Client: The target is an HTH marR-type domain-containing protein from Pseudomonadota: MPTSFNFIEAPGHQIRRAHQLSIALFMDETAGFDVTPVQFAILNALMDDPGEDQVTLSGRVAFDAATSGSVIGRLEAKGWVRRESDPVDKRRKLLWVTPEGQKVALQMKRAVSKVQSRLLEPLSAAERKRFGVLLGKLIAGHEGVD

The starting design is a 72-residue minibinder: SEEEKLRERERLEDYLREGIKLYGKIAEVVRQLRKAGKLSKAEADKLLDQFRDQTEQFKAKVRQRIAELDAQ

Modelled complex:
């Protein structure tokens, strides 16, 4: 009999459980903001790259075009993002974070930092570093594989 | 302070926006010359591509300054 496979303890299942925990902690820490993780990712990316075109931003935050258009529209409706035609290249839309969106993004960064601290609390400092390295290797090893 | 950083970020974003507008004015001149028949479609497209590239370089420089501000 080959070695038994314990699905519950398999790394793939554990990753799925850790993801669920990460989402639960995120929801707990951000309950007062009414912001989804995708909305935060867009706001955070635009804080680094104001005036970025919508297509390039969507590729950077790694979600499909249909999802990005809908999410950006909701952020615009909330008054956190402004979308304008690119005066240099009229085929493109440029995205800006409004002053209100900047304040939300900064407050969210503090809340998200708490999520990271809470998620990793059971790990020592050395274990946190090694965990990050291993996750990075795992992800990088599969980039470009489809 | 965080308030001071937000004001300086706003100044940098205003600078970025005004620079994009300037390149946009230049691009509009190219488009008007094309409409008037003084540039071929190929000539206008080449110039507009060059201005787009210059605008992207300008954006990158301003964003680098924003990143330096955030690192303080």
């Amino acid at each position: 009999m080959p070695t038994s496979f314990n699905f519950i303890e398999a790394p793939g299942h554990q990753i799925r459980r850790a993801h669920q925990l990460s989402i639960a902690l995120f929801m707990d820490e951000t309950a007062g903001f009414d912001v989804t993780p995708v909305q935060f990712a867009i706001l955070n990316a635009l804080m680094d790259d104001p005036g970025e075109d919508q297509v390039t931003l969507s590729g950077r935050v790694a979600f499909d075009a249909a999802t990005s258009g809908s999410v950006i529209g909701r952020l615009e409706a909330k008054g956190w993002v402004r979308r304008e035609s690119d005066p240099v290249d009229k085929r493109r839309k440029l995205l800006w974070v409004t002053p209100e969106g900047q304040k939300v993004a900064l407050q969210m960064k503090r809340a998200v930092s708490k999520v990271q601290s809470r998620l990793l609390e059971p790990l020592s400092a050395a274990e946190r570093k090694r965990f990050g390295v291993l996750l990075g290797k795992l992800i990088a090893g599969h980039e470009g594989v489809d | 302070s965080e308030e001071e950083k937000l004001r300086e970020r706003e100044r940098l974003e205003d600078y970025l926006r005004e620079g994009i507008k300037l390149y946009g004015k230049i691009a509009e001149v190219v488009r008007q010359l094309r409409k008037a028949g003084k540039l071929s479609k190929a000539e206008a497209d080449k110039l507009l591509d060059q201005f787009r590239d210059q605008t992207e370089q300008f954006k990158a420089k301003v964003r680098q300054r924003i990143a330096e501000l955030d690192a303080q």

Where do they meet?

Consultant: The binder's two helices face a patch of the target that includes nonpolar P50, P87, L94 and W96, along with polar and charged residues such as D49, E52, E84, R92 and Q102. All effects on binding here are estimated from modelled structures, and none has been tested experimentally. Each variant is compared with the parent sequence, meaning the best design up to that point.

Client: What does Q54E do to binding?

Consultant: It greatly weakens predicted binding. Q54, on the binder's second helix, has no steady target contact, yet with glutamate there the binder cannot be placed reliably. The substitution adds a negative charge, but the contacts do not explain the result.

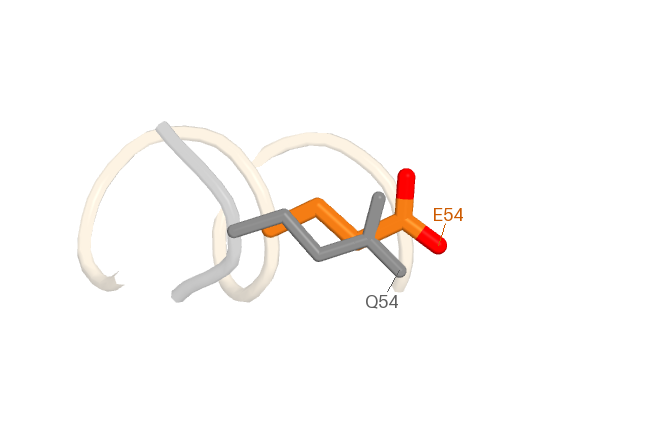
Q54E, with the old side chain gray and the new one orange; target residues, blue in other close-ups, are too distant to appear. The close-ups each come from a single predicted structure, whose polar contacts are dashed; the text follows the consensus of the predictions, so the two can differ.

Client: Does K59H favour or disfavour binding?

Consultant: It strongly disfavours binding in the predictions. K59, on the second helix, lies near the target's R92, another positive charge. Histidine might be expected to ease that repulsion, but the variant has no dependable bound arrangement. The lysine may matter in a way its contacts do not show.

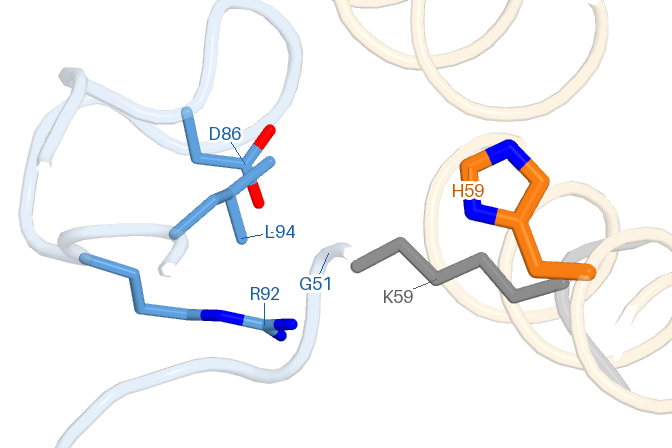
K59H overlaid on the parent's pose, with target G51, D86, R92 and L94.

Client: With R31F, is binding increased, decreased or unchanged?

Consultant: Predicted binding is sharply decreased. R31, on the first helix, hydrogen-bonds to the backbone of target P87 and V88, close to positive K90. Phenylalanine cannot donate those bonds, which may be why the binder's position becomes uncertain.

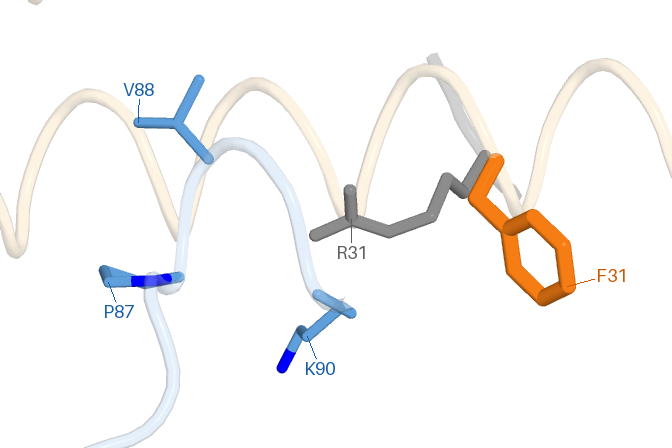
R31F overlaid on the parent's pose, with target P87, V88 and K90.

Client: Real talk, is E13I good or bad news?

Consultant: Good news: predicted binding rises. On the first helix, E13 rests against target P50 and hydrogen-bonds to Q102. Isoleucine gives up that bond but touches both P50 and W96, so a hydrocarbon side chain probably suits these rings better. The binder's R9 now bonds to target Q102, and its E10 meets target P99. E13I joins the parent sequence.

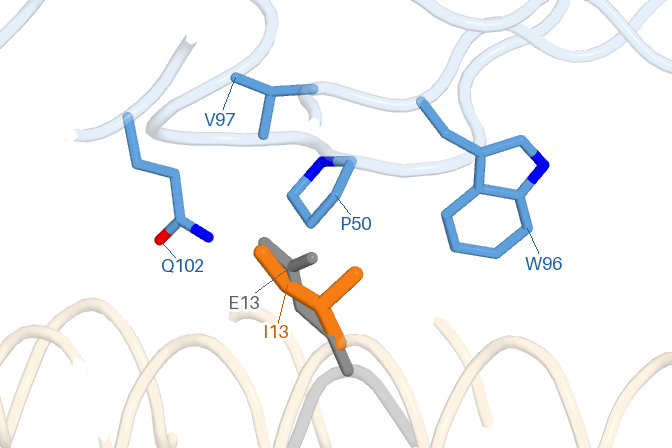
E13I with target P50, W96, V97 and Q102.

Client: How would R9N change engagement with the target?

Consultant: It leaves modelled engagement about the same. R9, on the first helix, lies against target M47 and hydrogen-bonds to its backbone and to Q102. The shorter asparagine only grazes both. New contacts elsewhere may compensate, including bonds from binder R31 and K59 to the target's backbone. The parent sequence keeps R9.

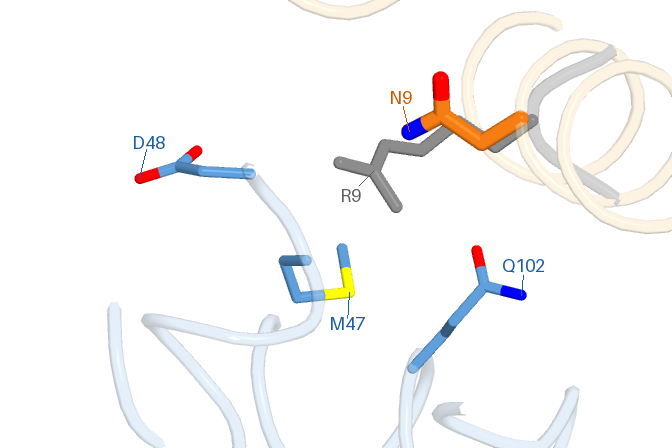
R9N with target M47, D48 and Q102.

Client: Would I20T be a gain or a loss?

Consultant: A large predicted loss. I20, on the first helix, nestles against target P87, L94 and W96. Threonine is smaller and brings a hydroxyl to this nonpolar cluster, and no convincing complex emerges. That suggests I20 is a hydrophobic anchor.

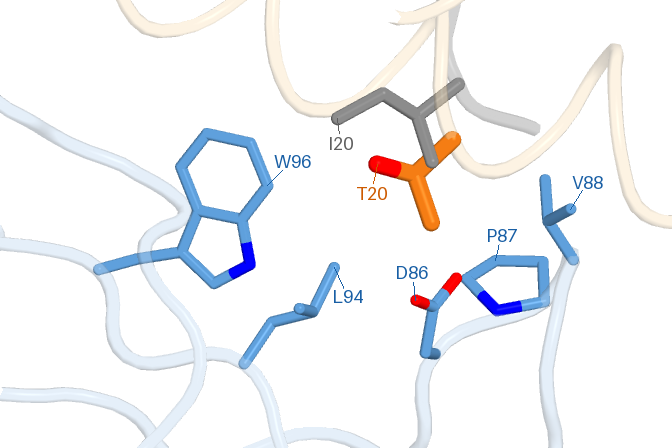
I20T overlaid on the parent's pose, with target residues including P87, L94 and W96.

Client: What does R52Q do to binding?

Consultant: Nothing notable; predicted binding holds steady. R52, on the second helix, forms a salt bridge with target D89 but sits near positive R91. Glutamine merely brushes target V88 and R92. Losing an attraction and a repulsion together may roughly cancel out. R52 stays.

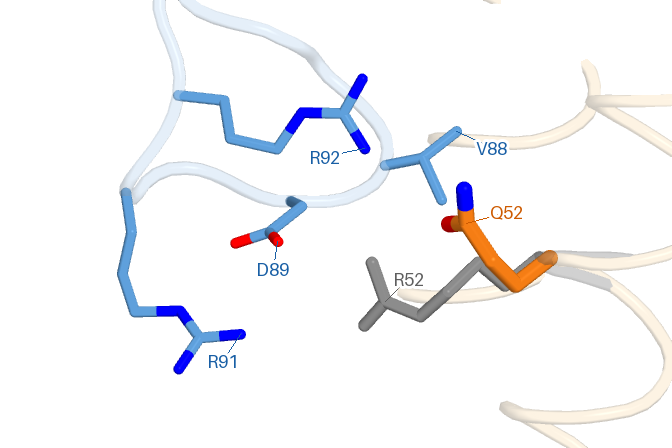
R52Q with target V88, D89, R91 and R92.

Client: Does R17A favour or disfavour binding?

Consultant: It disfavours modelled binding. R17, on the first helix, lies against target W96 and forms a salt bridge with E84, despite the target's positive R82 nearby. Alanine still touches W96 but cannot reach E84, which is the likely cost.

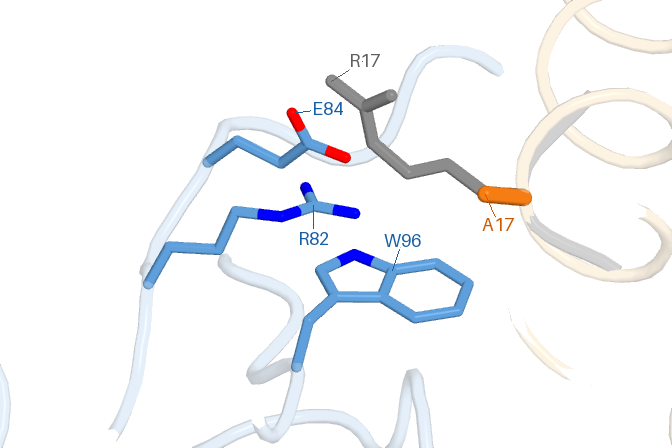
R17A with target R82, E84 and W96.

Client: And how would you classify R17Y?

Consultant: Predicted binding is essentially unchanged. Tyrosine keeps the contact with target W96, leans on E84 and replaces the salt bridge with a hydrogen bond. Reaching E84 therefore seems more important than carrying a positive charge. The parent sequence retains R17.

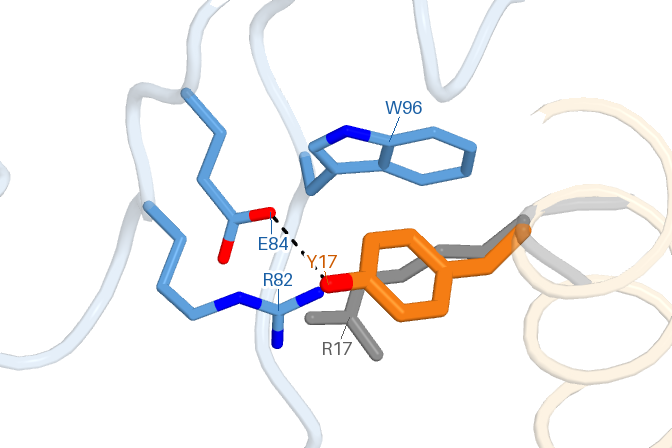
R17Y with target R82, E84 and W96.

Client: Frankly, is K59T good or bad news?

Consultant: Bad news: predicted binding suffers badly. Threonine removes the positive charge near target R92, yet, as with histidine, the binder finds no reliable placement. Perhaps lysine's length or charge supports the binder's own structure, but the contacts leave this open.

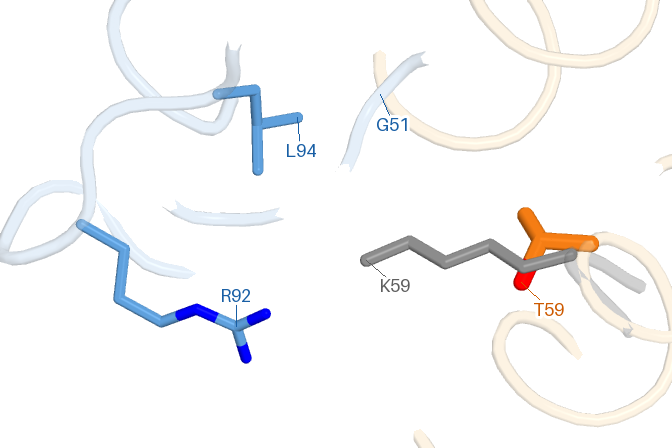
K59T overlaid on the parent's pose, with target G51, R92 and L94.

Client: How would E10Q change engagement?

Consultant: It strengthens predicted engagement. E10, on the first helix, rests against target P99. Glutamine keeps that contact and adds a hydrogen bond to target Q102. The two side chains are similar in size, but an amide can donate hydrogen bonds as well as accept them, which plausibly explains the gain. E10Q is carried forward alongside E13I.

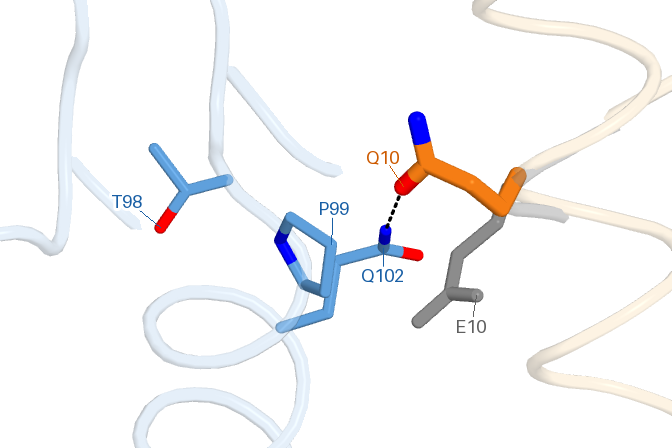
E10Q with target T98, P99 and Q102.

Client: Would R17N be a gain or a loss?

Consultant: A predicted loss. In this parent sequence, R17 touches target R82 and W96 and pairs with E84. Asparagine retains only W96. Although polar, it appears too short to reach E84, which fits the alanine and tyrosine results.

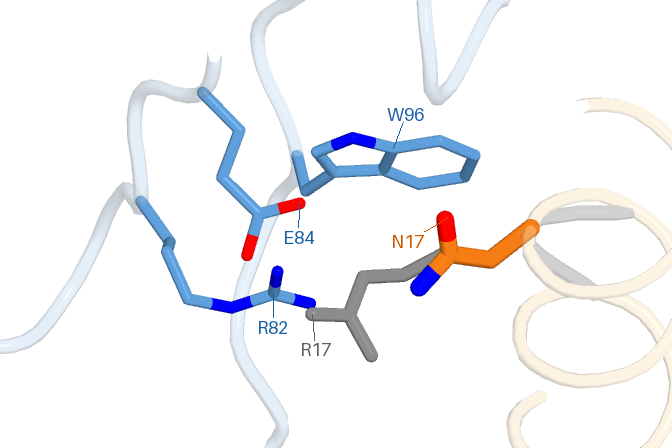
R17N with target R82, E84 and W96.

Client: What does L6Q do to binding?

Consultant: It weakens computed binding. L6, early in the first helix, sits against target Q102 and L106. Glutamine only skims that area, and the salt bridge from binder E2 to target R110 disappears. The leucine-to-leucine contact probably helps hold this end of the helix down.

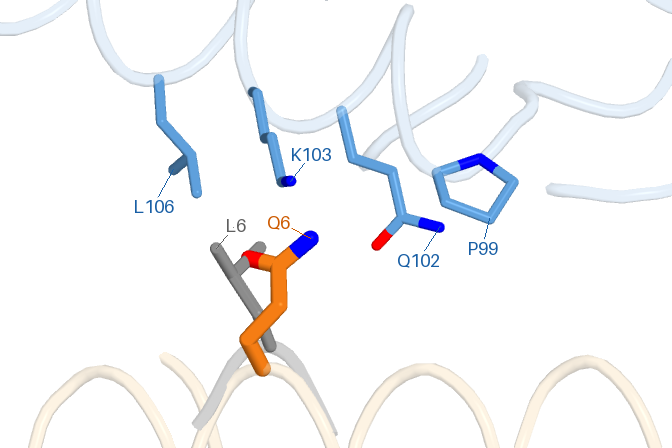
L6Q with target P99, Q102, K103 and L106.

Client: Does I13R favour or disfavour binding?

Consultant: It heavily disfavours predicted binding. Like the original glutamate, arginine touches target P50 and bonds to Q102, but lacks isoleucine's contact with W96. Binder R9 gains a salt bridge to target D48 while losing its packing against M47 and its bond to Q102, and binder E2 parts from target R110. With either charge faring worse than isoleucine, the position appears to want a nonpolar side chain.

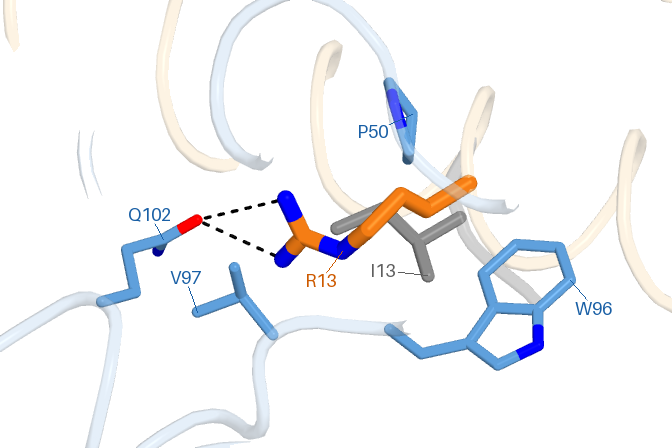
I13R with target P50, W96, V97 and Q102.

Client: With R52E, is binding increased, decreased or unchanged?

Consultant: Decreased, by prediction. In the current parent sequence, R52 lies near target R91 and no longer bridges to D89. Glutamate puts a negative charge close to that aspartate. Since neutral glutamine is tolerated in an earlier variant, repulsion from D89 is a reasonable explanation.

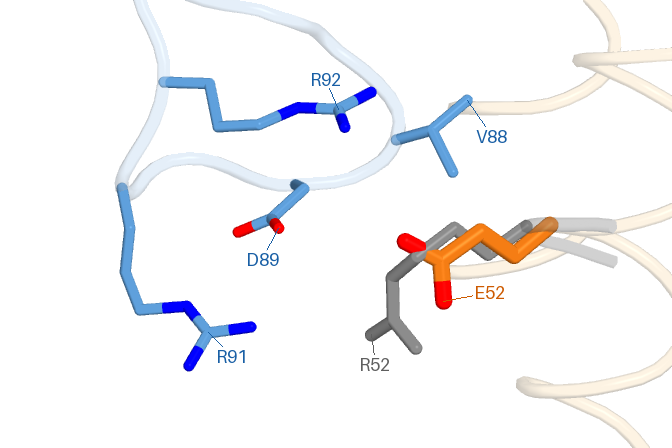
R52E with target V88, D89, R91 and R92.

Client: Plainly put, is F51I good or bad news?

Consultant: Good news: binding is predicted to rise. F51, on the second helix, has no lasting target contact, and isoleucine only just reaches target V88. So light a touch hardly explains the gain. The smaller side chain might let the binder's helices settle differently, but that is conjecture. F51I enters the parent sequence.

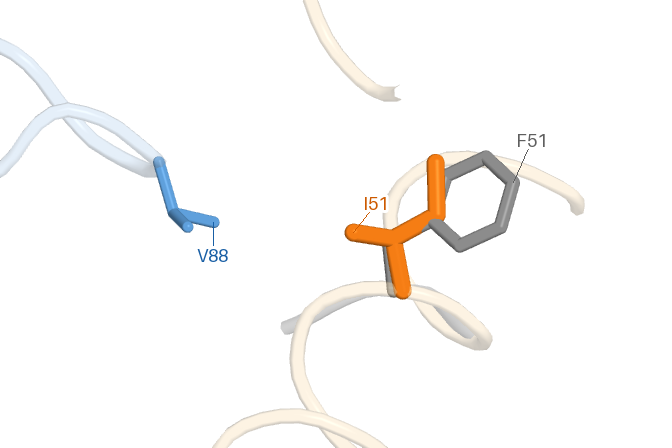
F51I with target V88.

Client: How would R9A change engagement?

Consultant: It weakens modelled engagement. Alanine loses arginine's contacts with target M47 and its hydrogen bond to Q102, which it now scarcely reaches. Binder Q10 also loses its bond to Q102. Asparagine, tolerated in an earlier parent sequence, comes with new contacts elsewhere, whereas this loss seems to go uncompensated. R9 stays.

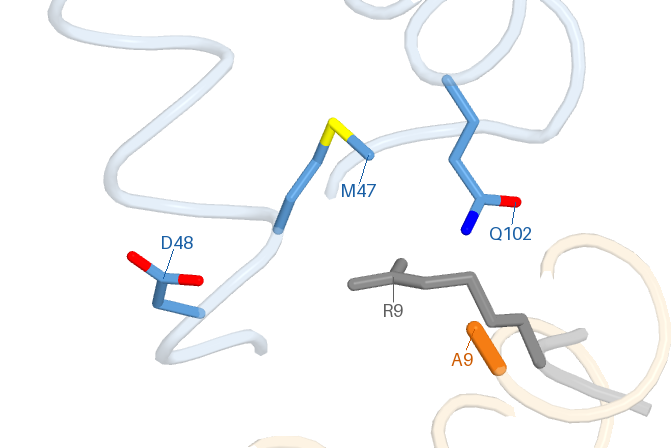
R9A with target M47, D48 and Q102.

Client: Which design comes out best overall?

Consultant: The one combining E10Q, E13I and F51I. It is predicted to bind far better than the start, and its interface is modelled with confidence: SEEEKLRERQRLIDYLREGIKLYGKIAEVVRQLRKAGKLSKAEADKLLDQIRDQTEQFKAKVRQRIAELDAQ

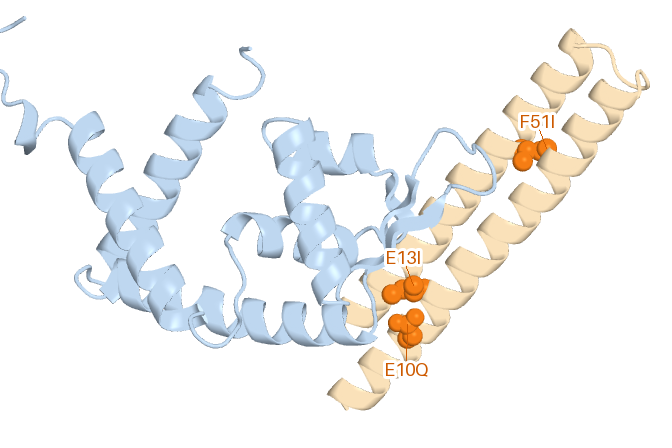
The final complex, with the target pale blue, the binder pale orange and the side chains changed by E10Q, E13I and F51I as orange spheres.

Client: So what does this target want from a binder?

Consultant: The predictions favour a nonpolar centre on the first helix, with I13, L16 and I20 covering target P50, P87, L94 and W96, and L6 against target L106. Around it, they favour polar side chains that reach their partners: Q10 for target Q102, R9 for target M47 and Q102, and arginine or tyrosine at position 17 for target E84. On the second helix, isoleucine is preferred to phenylalanine at 51. Binder R63 pairs with target D49 and E52, I66 rests on target P50, and E2 pairs with target R110, though no variant tests these three or L16.

The predictions argue against charge at binder position 13, polar replacements at 6 and 20, short side chains at 17, alanine at 9 and glutamate at 52. They also favour keeping R31, Q54 and K59. None has a clear attractive contact in the final interface, yet every substitution tried at those positions carries a large predicted cost.